Reading a minibinder's interface with ribosomal protein L17

A serine sits on a helix of our target, a small polar side chain with alanines, a methionine and a leucine for neighbours. The target is 50S ribosomal protein L17 from Coriobacteriales, and its partner is a 66-residue minibinder. Every structure here, and every verdict on whether binding rises, falls or holds, is computed rather than measured.

Target sequence: MRHQKKRGMKLGTDASHTKAMKKSLVAALLANDRIKTTLPRAKAIRGNVDRVITWAKKGDLHSRRLAIAAVGDKEIVREVFEKAEQGMWADRNGGYTRIMKLGPRKGDNAEIAIIELVNEPVKKAAAPTKVEPVAEKAEDAE

Starting binder: DPEYRLSEEEFERLFQYLLRIVKKKRLSYSEDIRLYVRYFKEKNKMFSVHNLIVYRAKMQAYFASQ

Computed backbone of the complex, before any changes:
């Protein structure tokens, strides 16, 4: 054997593994709108997801390349860019995710959370408003 | 890792099961992540990110070989 596994040991690669985990979680969230994971991981990816959506709102080629690098899947990025073009997040400047804490998991006490995209329709129009049924003209004049 | 992780045997069975669905419905490889997450959601279980990383790599390799 050449050198000892000191370089092949993963002592310094936890950050690289963490980066891969964050990338996959970002892809899973963007593909599914909503995922269950641990609270620390939900918080850790929130910034990355916001960045991808900010890039999607810009919509230029440079931003698309950056988003693809962050997500690792160009088809998911294409869908996010299409949603942004359709105005999904037009009313927001950041805050594209919501975290709901579910509390500790039995067994290892890990804090569990749901992280979801804010997926309000392009405009959640106020419910169609009908004027109160007042006496119609048909009631008196018609 | 506090997340729910499958054994190697369980993971391989899941991979083959989902791959069969992807092939039968002619889904794109990007839809494979949706299947993975939905599978655990429907079973009321939290997916393992570790297994998801491997799943993405295996699905990508499958589609690259087609």
């Amino acid at each position: 054997m050449r050198h000892q596994k000191k370089r092949g040991m993963k002592l310094g690669t936890d950050a690289s593994h963490t980066k891969a985990m964050k990338k996959s979680l970002v892809a899973a969230l963007l593909a599914n709108d909503r995922i269950k994971t641990t609270l620390p991981r939900a918080k850790a990816i929130r910034g990355n997801v916001d960045r991808v959506i900010t890039w999607a709102k810009k919509g230029d080629l440079h931003s698309r390349r950056l988003a693809i690098a962050a997500v690792g899947d160009k088809e998911i990025v294409r869908e996010v860019f299409e949603k942004a073009e359709q105005g999904m997040w037009a009313d927001r400047n950041g805050g594209y995710t919501r975290i709901m804490k579910l509390g500790p998991r039995k067994g290892d006490n890990a804090e569990i959370a749901i992280i979801e995209l804010v997926n309000e329709p392009v405009k959640k129009a106020a419910a169609p408003t009908k004027v109160e049924p007042v006496a119609e003209k048909a009631e008196d004049a018609e | 890792d506090p997340e729910y992780r499958l054994s190697e045997e369980e993971f391989e069975r899941l991979f083959q099961y989902l791959l069969r669905i992807v092939k039968k419905k002619r889904l794109s490889y990007s839809e494979d992540i949706r299947l993975y997450v939905r599978y655990f959601k429907e079973k009321n279980k939290m997916f393992s990110v570790h297994n998801l990383i491997v799943y993405r790599a295996k699905m990508q390799a499958y589609f690259a070989s087609q």

Each round edits the incumbent, the best binder so far, and is compared with it. Edits carry forward only when they produce a new incumbent.

Q: The binder's loop residue N44 only grazes target K36, and its Y62, in helix 3, has no steady target contact. Is it true that N44G with Y62W would leave binding unaffected?

A: No, predicted binding drops. The variant cannot be placed reliably on the target, so contacts offer no explanation, and neither edit can be singled out.

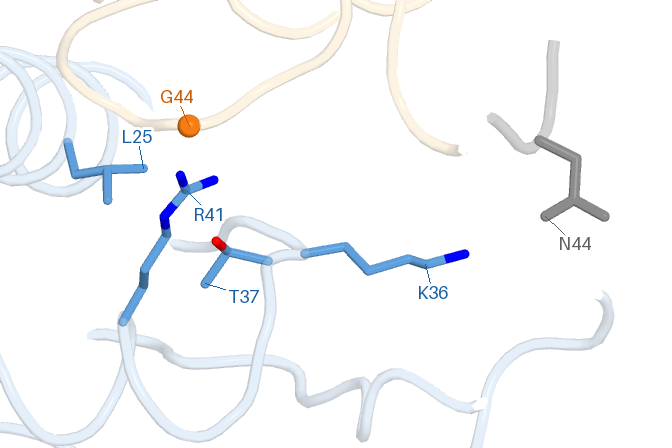
N44G laid onto the incumbent's pose, with the old side chain gray, the new residue orange, and target L25, K36, T37 and R41 blue. Only one of the repeated predictions is pictured each time, with dashes for its possible hydrogen bonds; the text goes by what most predictions agree on, which may be fewer bonds.

Q: Binder K41, in helix 2, makes no lasting contact with the target. Is binding preserved, improved, or reduced following K41E?

A: Improved, in the prediction, and this becomes the incumbent. E41 forms a salt bridge with target R34, so the charge reversal probably turns repulsion into attraction. Elsewhere, binder N44 gains a hydrogen bond to target K36.

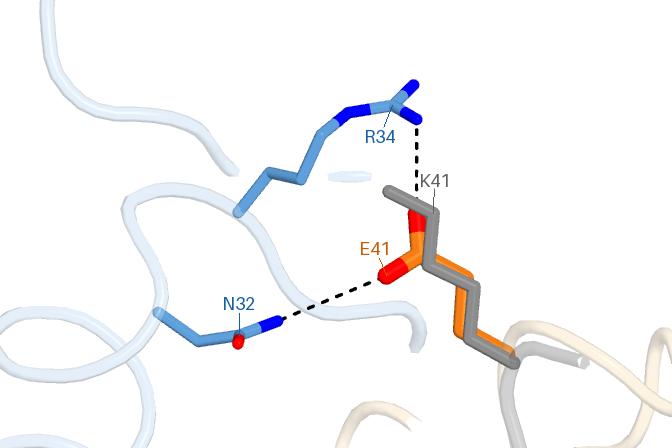
K41E with target N32 and R34.

Q: In helix 2, binder S30 rests against target E75. The binder's own R34 touches target A31, hydrogen-bonds to its backbone and pairs with target E79. Do S30R and R34K together push affinity up or down?

A: Down, and steeply, by the computation. No reliable pose emerges. Lysine may fail to reproduce arginine's bonding, or the larger residue at 30 may crowd the interface, but the effects cannot be separated.

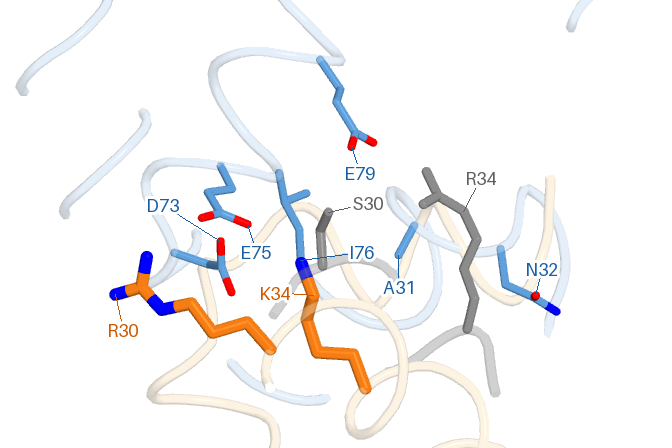
S30R and R34K laid onto the incumbent's pose, near target A31, N32, E75 and E79.

Q: Consider L52Y, which replaces a helix 3 leucine lying against target S24. Does it raise, lower, or preserve binding?

A: It lowers predicted binding greatly. The model finds no convincing placement for the variant. Plausibly, the aromatic ring is too large for a position so close to the target helix.

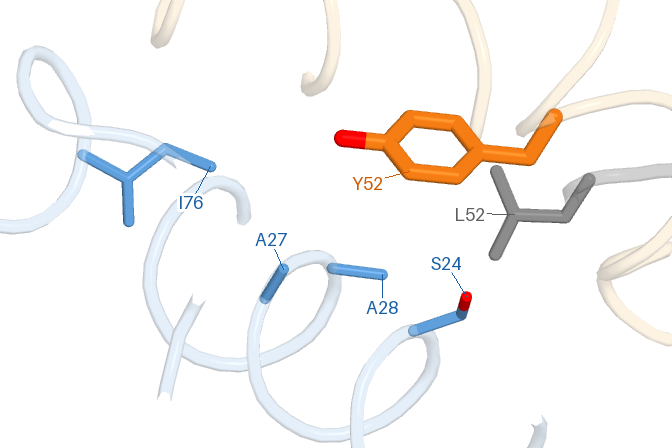
L52Y with target S24, A27, A28 and I76.

Q: Binder D32, in helix 2, has no steady partner on the target. What does D32A do to the strength of the complex?

A: It strengthens the modelled complex greatly and joins K41E in the incumbent. A32 has no partner either, but binder I33 shifts from target A27 to A31, and binder R34 settles against target N32. The benefit is probably indirect: alanine favors a helix much more than aspartate does, and may steady this stretch.

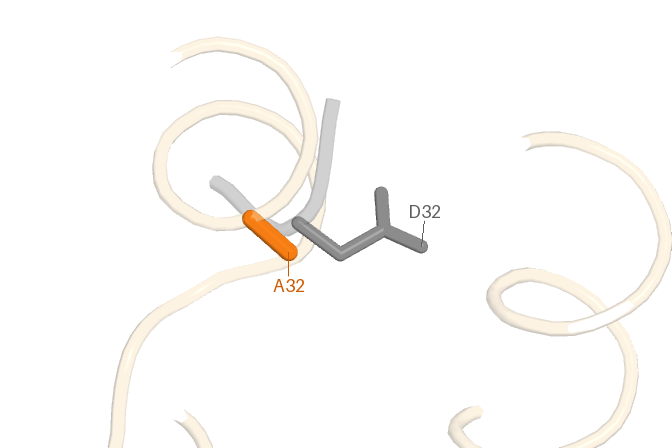
D32A, with no target residue close enough to draw.

Q: Binder L52 still leans on target S24. Is it true that L52N would leave binding unaffected?

A: No, computed binding falls sharply. N52 hydrogen-bonds to both the side chain and backbone of target S24, while binder R56 loses its own bond to that serine. Together with the tyrosine result, this suggests that the position needs a moderately sized nonpolar group, and that new hydrogen bonds do not make up for losing one.

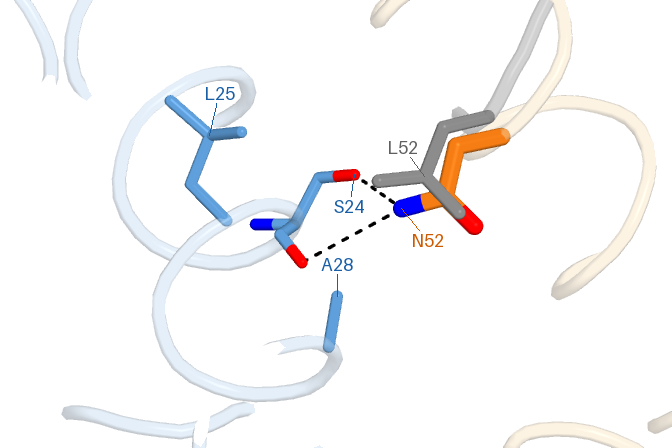
L52N with target S24, L25 and A28.

Q: The binder's loop residue E3 forms a salt bridge with target R41, and its V49, in helix 3, nestles against target M21, L25 and R41. Is binding preserved, improved, or reduced following E3W with V49E?

A: Reduced, by prediction. W3 gives up the bridge and only brushes target R105. E49 keeps valine's partners, hydrogen-bonds to target T37 and pairs with target R41. The cost could come from the lost E3 bridge, from putting a charge beside nonpolar residues, or both.

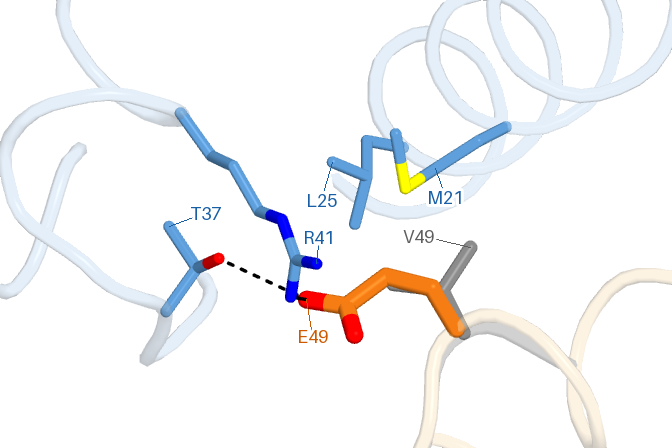
V49E with target M21, L25, T37 and R41.

Q: Neither binder K43, in helix 2, nor binder A57, in helix 3, touches the target consistently. Do K43R and A57E push affinity up or down?

A: Neither direction, the model suggests, so the incumbent stays. Both new side chains also lack steady target contacts, which likely explains the tolerance.

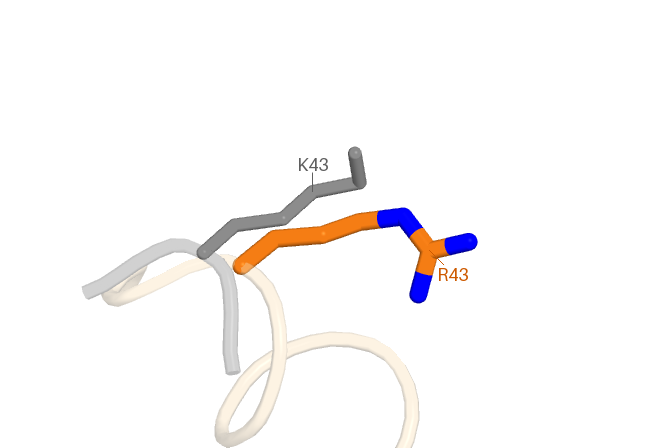
K43R, with no target residue within drawing range.

Q: Consider V49M alone, replacing the valine that meets target M21, L25 and R41. Does it raise, lower, or preserve binding?

A: It lowers expected binding by a wide margin. M49 still touches target M21 and L25 but loses R41, and binder F47 comes away from target L25 and I35. The longer side chain seems to dislodge its neighbour, so being nonpolar may not be enough here.

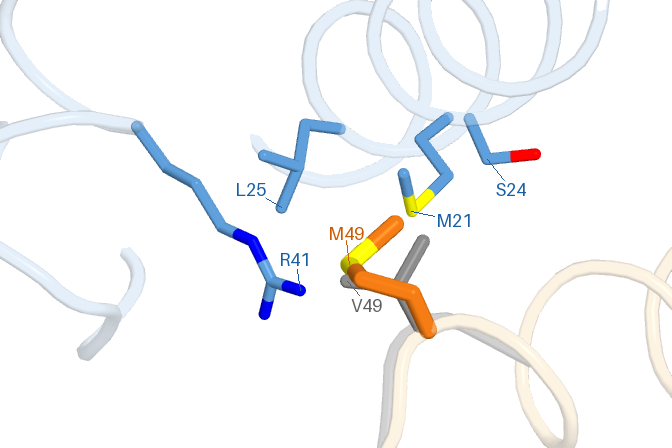
V49M with target M21, S24, L25 and R41.

Q: Binder D1, in the opening loop, lies near the like charge of target D108, while binder E41 pairs with target R34. What do D1H and E41Y do to the strength of the complex?

A: They weaken the predicted complex severely. H1 just skims target R105, and Y41 lies against target R34 and I35 without a salt bridge. Losing that charge pair is a likely cause, though D1H may contribute.

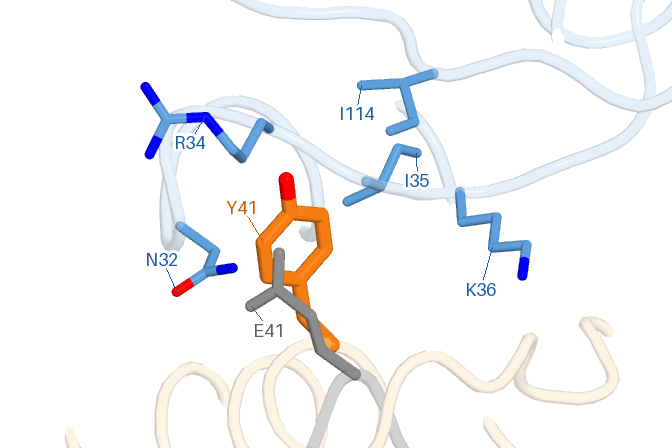
E41Y with target N32, R34, I35 and K36.

Q: Binder N44 hydrogen-bonds to target K36 from its loop. Is it true that N44W would leave binding unaffected?

A: No, modelled binding drops. The tryptophan finds no stable contact. Binder E41 gains a bond to the backbone of target K36, but that apparently does not replace a small polar partner for the lysine.

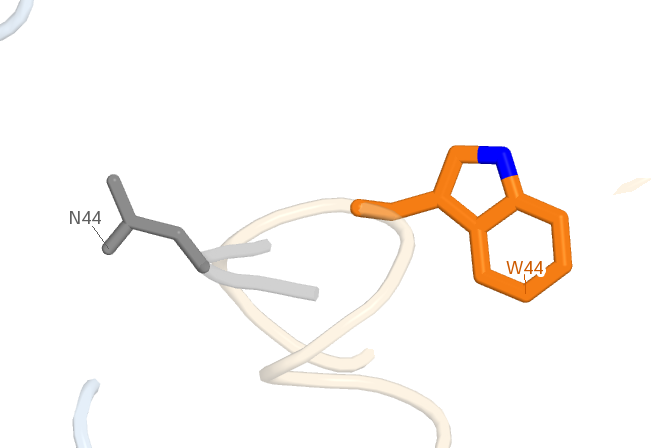
N44W, with the old binder laid onto the new pose and no target residue near enough to draw.

Q: Binder Y29, in helix 2, lies across target D73 and I76, and binder E41 bridges to target R34. Is binding preserved, improved, or reduced following Y29G with E41Y?

A: Greatly reduced, in the computation. G29 makes a backbone hydrogen bond to target E75, and Y41 contacts target R34, I35 and K36. The ring at 29 and the charge at 41 vanish together, and glycine may loosen the helix, so either edit could be responsible.

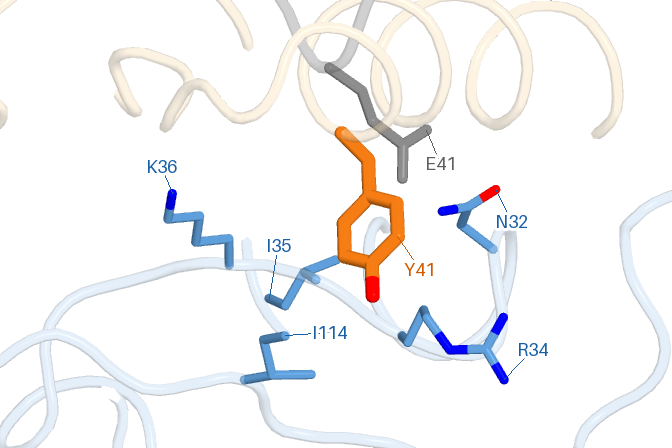
E41Y with target R34, I35, K36 and I114.

Q: Binder R56, in helix 3, presses on target S24 and A27, and hydrogen-bonds to S24 and the backbone of target V71. Does R56T push affinity up or down?

A: Far down, the prediction says. T56 keeps only the hydrogen bond to target S24, and binder E41 loses its salt bridge. Threonine is probably too short to span the site as arginine does.

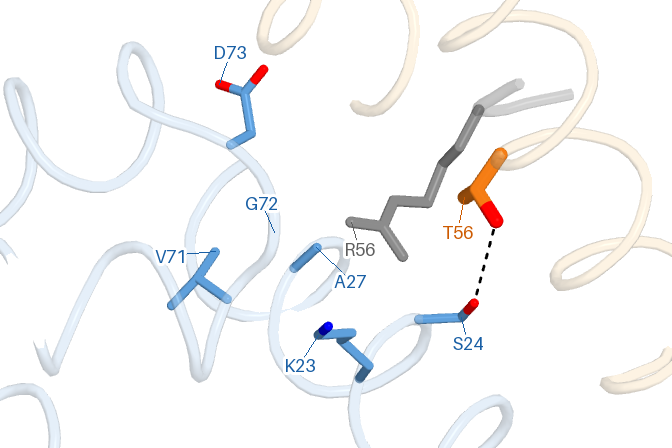
R56T with target S24, A27, V71 and G72.

Q: Consider N44D with H50D. Binder N44 hydrogen-bonds to target K36, while binder H50, in helix 3, has no steady target contact in the incumbent. Does the pair raise, lower, or preserve binding?

A: It raises predicted binding, and both edits enter the incumbent. D44 forms a salt bridge with target K36, and D50 hydrogen-bonds to target H17. Aspartate keeps asparagine's size while complementing the lysine's charge, a plausible advantage, but the gain cannot be assigned to either edit alone.

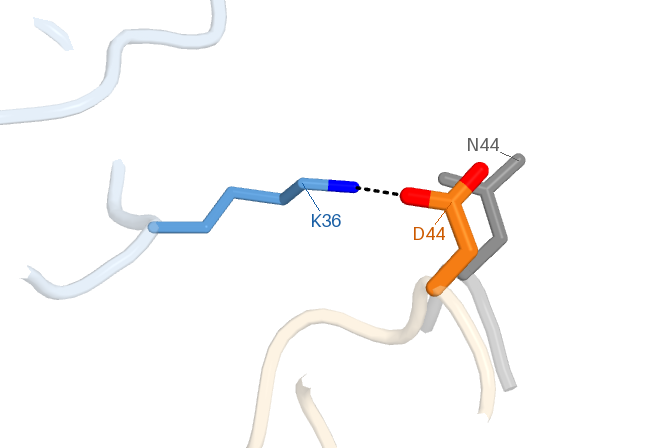
N44D with target K36.

Q: Binder R56 still links target S24, A27 and the V71 backbone. What does R56Y do to the strength of the complex?

A: It weakens the computed complex drastically. Y56 hardly reaches target S24, and binder E3 loses its bridge to target R41. Bulk alone seems a poor substitute for a flexible chain tipped with hydrogen-bond donors.

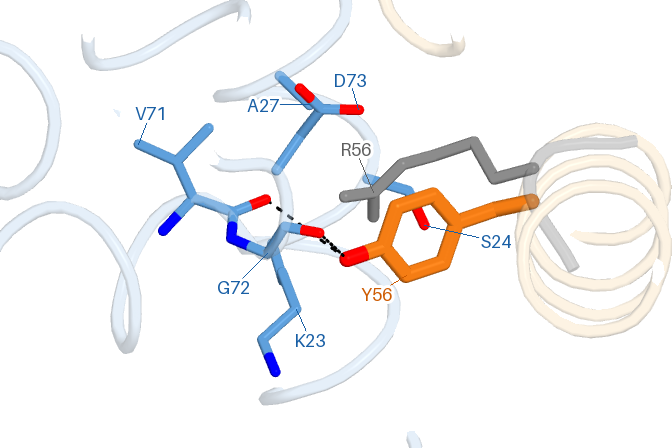
R56Y with target S24, A27, V71 and D73.

Q: Binder Y29 covers target D73 and I76, and its backbone bonds to target E75. Binder E41 hydrogen-bonds to target N32 and pairs with target R34. Is it true that Y29I with E41V would leave binding unaffected?

A: No, binding is expected to plunge. I29 rests on target E75 instead, and V41 makes only glancing contact with target N32 and R34. Every variant that removes E41 has fared badly, which hints that its charge matters, although each carries a second edit.

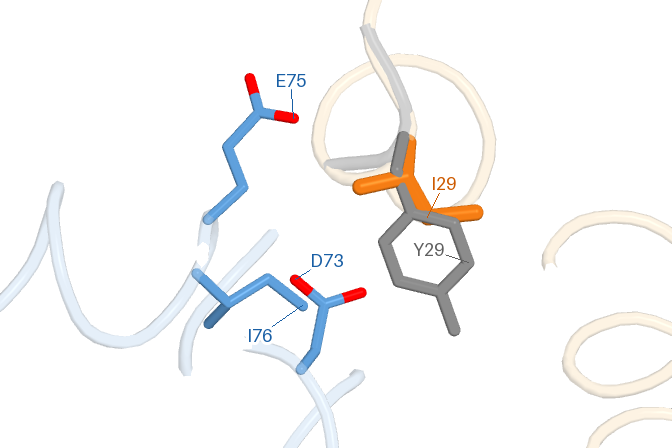
Y29I with target D73, E75 and I76.

Q: Binder V37, in helix 2, fits against target A28 and N32. Is binding preserved, improved, or reduced following V37F?

A: Heavily reduced, in the model. F37 keeps those partners and adds target I35, yet binder R38 loses its hydrogen bond to target N32, and binder P2 and E3 lose contacts too. The ring may act as a wedge that shifts the binder.

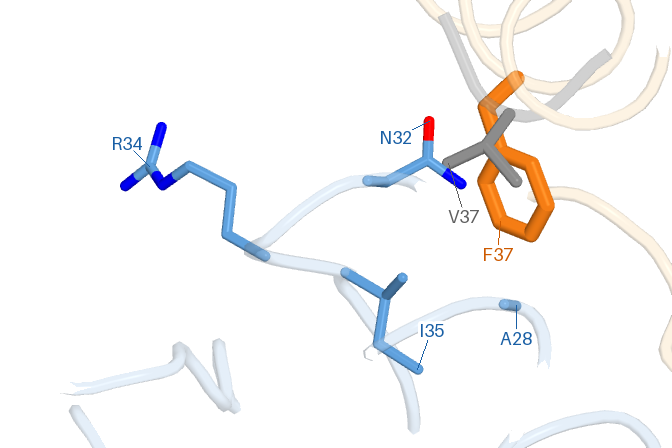
V37F with target A28, N32, R34 and I35.

Q: Binder R56 reaches along target S24 and A27 to the V71 backbone. Does R56L push affinity up or down?

A: Predicted affinity goes far down. L56 touches target S24, but its side chain cannot form hydrogen bonds. Threonine, tyrosine and leucine all miss target A27 and V71, suggesting that this position needs both reach and a donor tip.

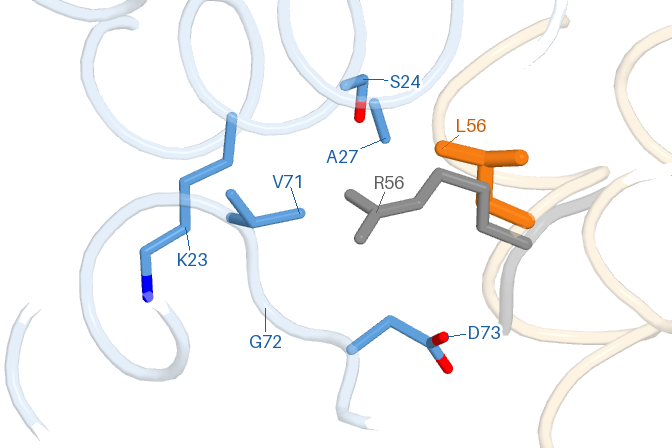
R56L with target K23, S24, A27 and V71.

Q: Consider K45Y, at a binder loop position with no lasting target contact. Does it raise, lower, or preserve binding?

A: It preserves computed binding, and the incumbent stands. Y45 finds no steady partner either, so this side chain probably adds little to the interface, even though its neighbours engage the target.

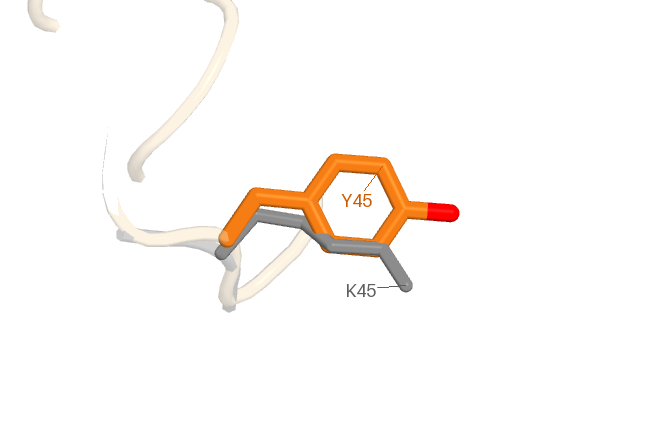
K45Y, with no target residue close enough to show.

The best design overall carries D32A, K41E, N44D and H50D, and is predicted to bind far better than the start.

Final binder: DPEYRLSEEEFERLFQYLLRIVKKKRLSYSEAIRLYVRYFEEKDKMFSVDNLIVYRAKMQAYFASQ

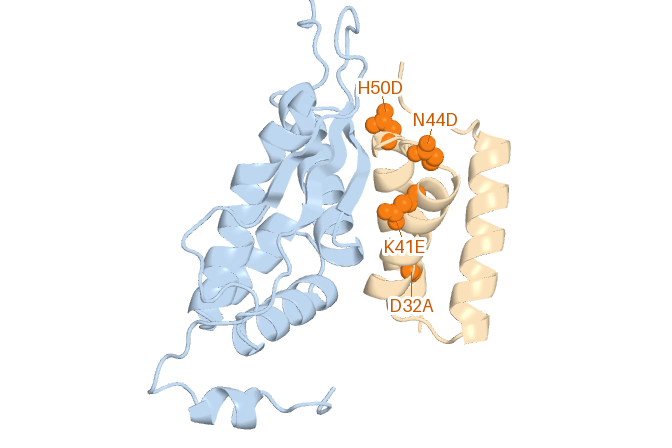
The whole final complex, with the target pale blue, the binder pale orange and the side chains that differ from the start as orange spheres.

What does this target want? The predictions favor closely fitted nonpolar side chains along its helix from A20 to A31. Binder V37, V49 and L52 supply that fit, alongside I33, F47 and I53, which were never edited. Binder position 56 favors arginine, linking target S24 to the V71 backbone.

Around that core, the predictions favor acidic binder residues: E41 facing target R34 and, judged as a pair, D44 facing target K36 and D50 facing target H17. Alanine is favored over aspartate at binder position 32, perhaps for helix stability. Binder E3, Y29, S30 and R34 look worth keeping, though the evidence comes from paired edits. Binder positions 43, 45 and 57 tolerate the changes tried.

The predictions argue against enlarging binder residues 37, 44, 49 or 52, making 52 polar, replacing R56, or giving up the acid at 41. Above all, they favor side chains that match the local space and charge while leaving their neighbours' contacts intact.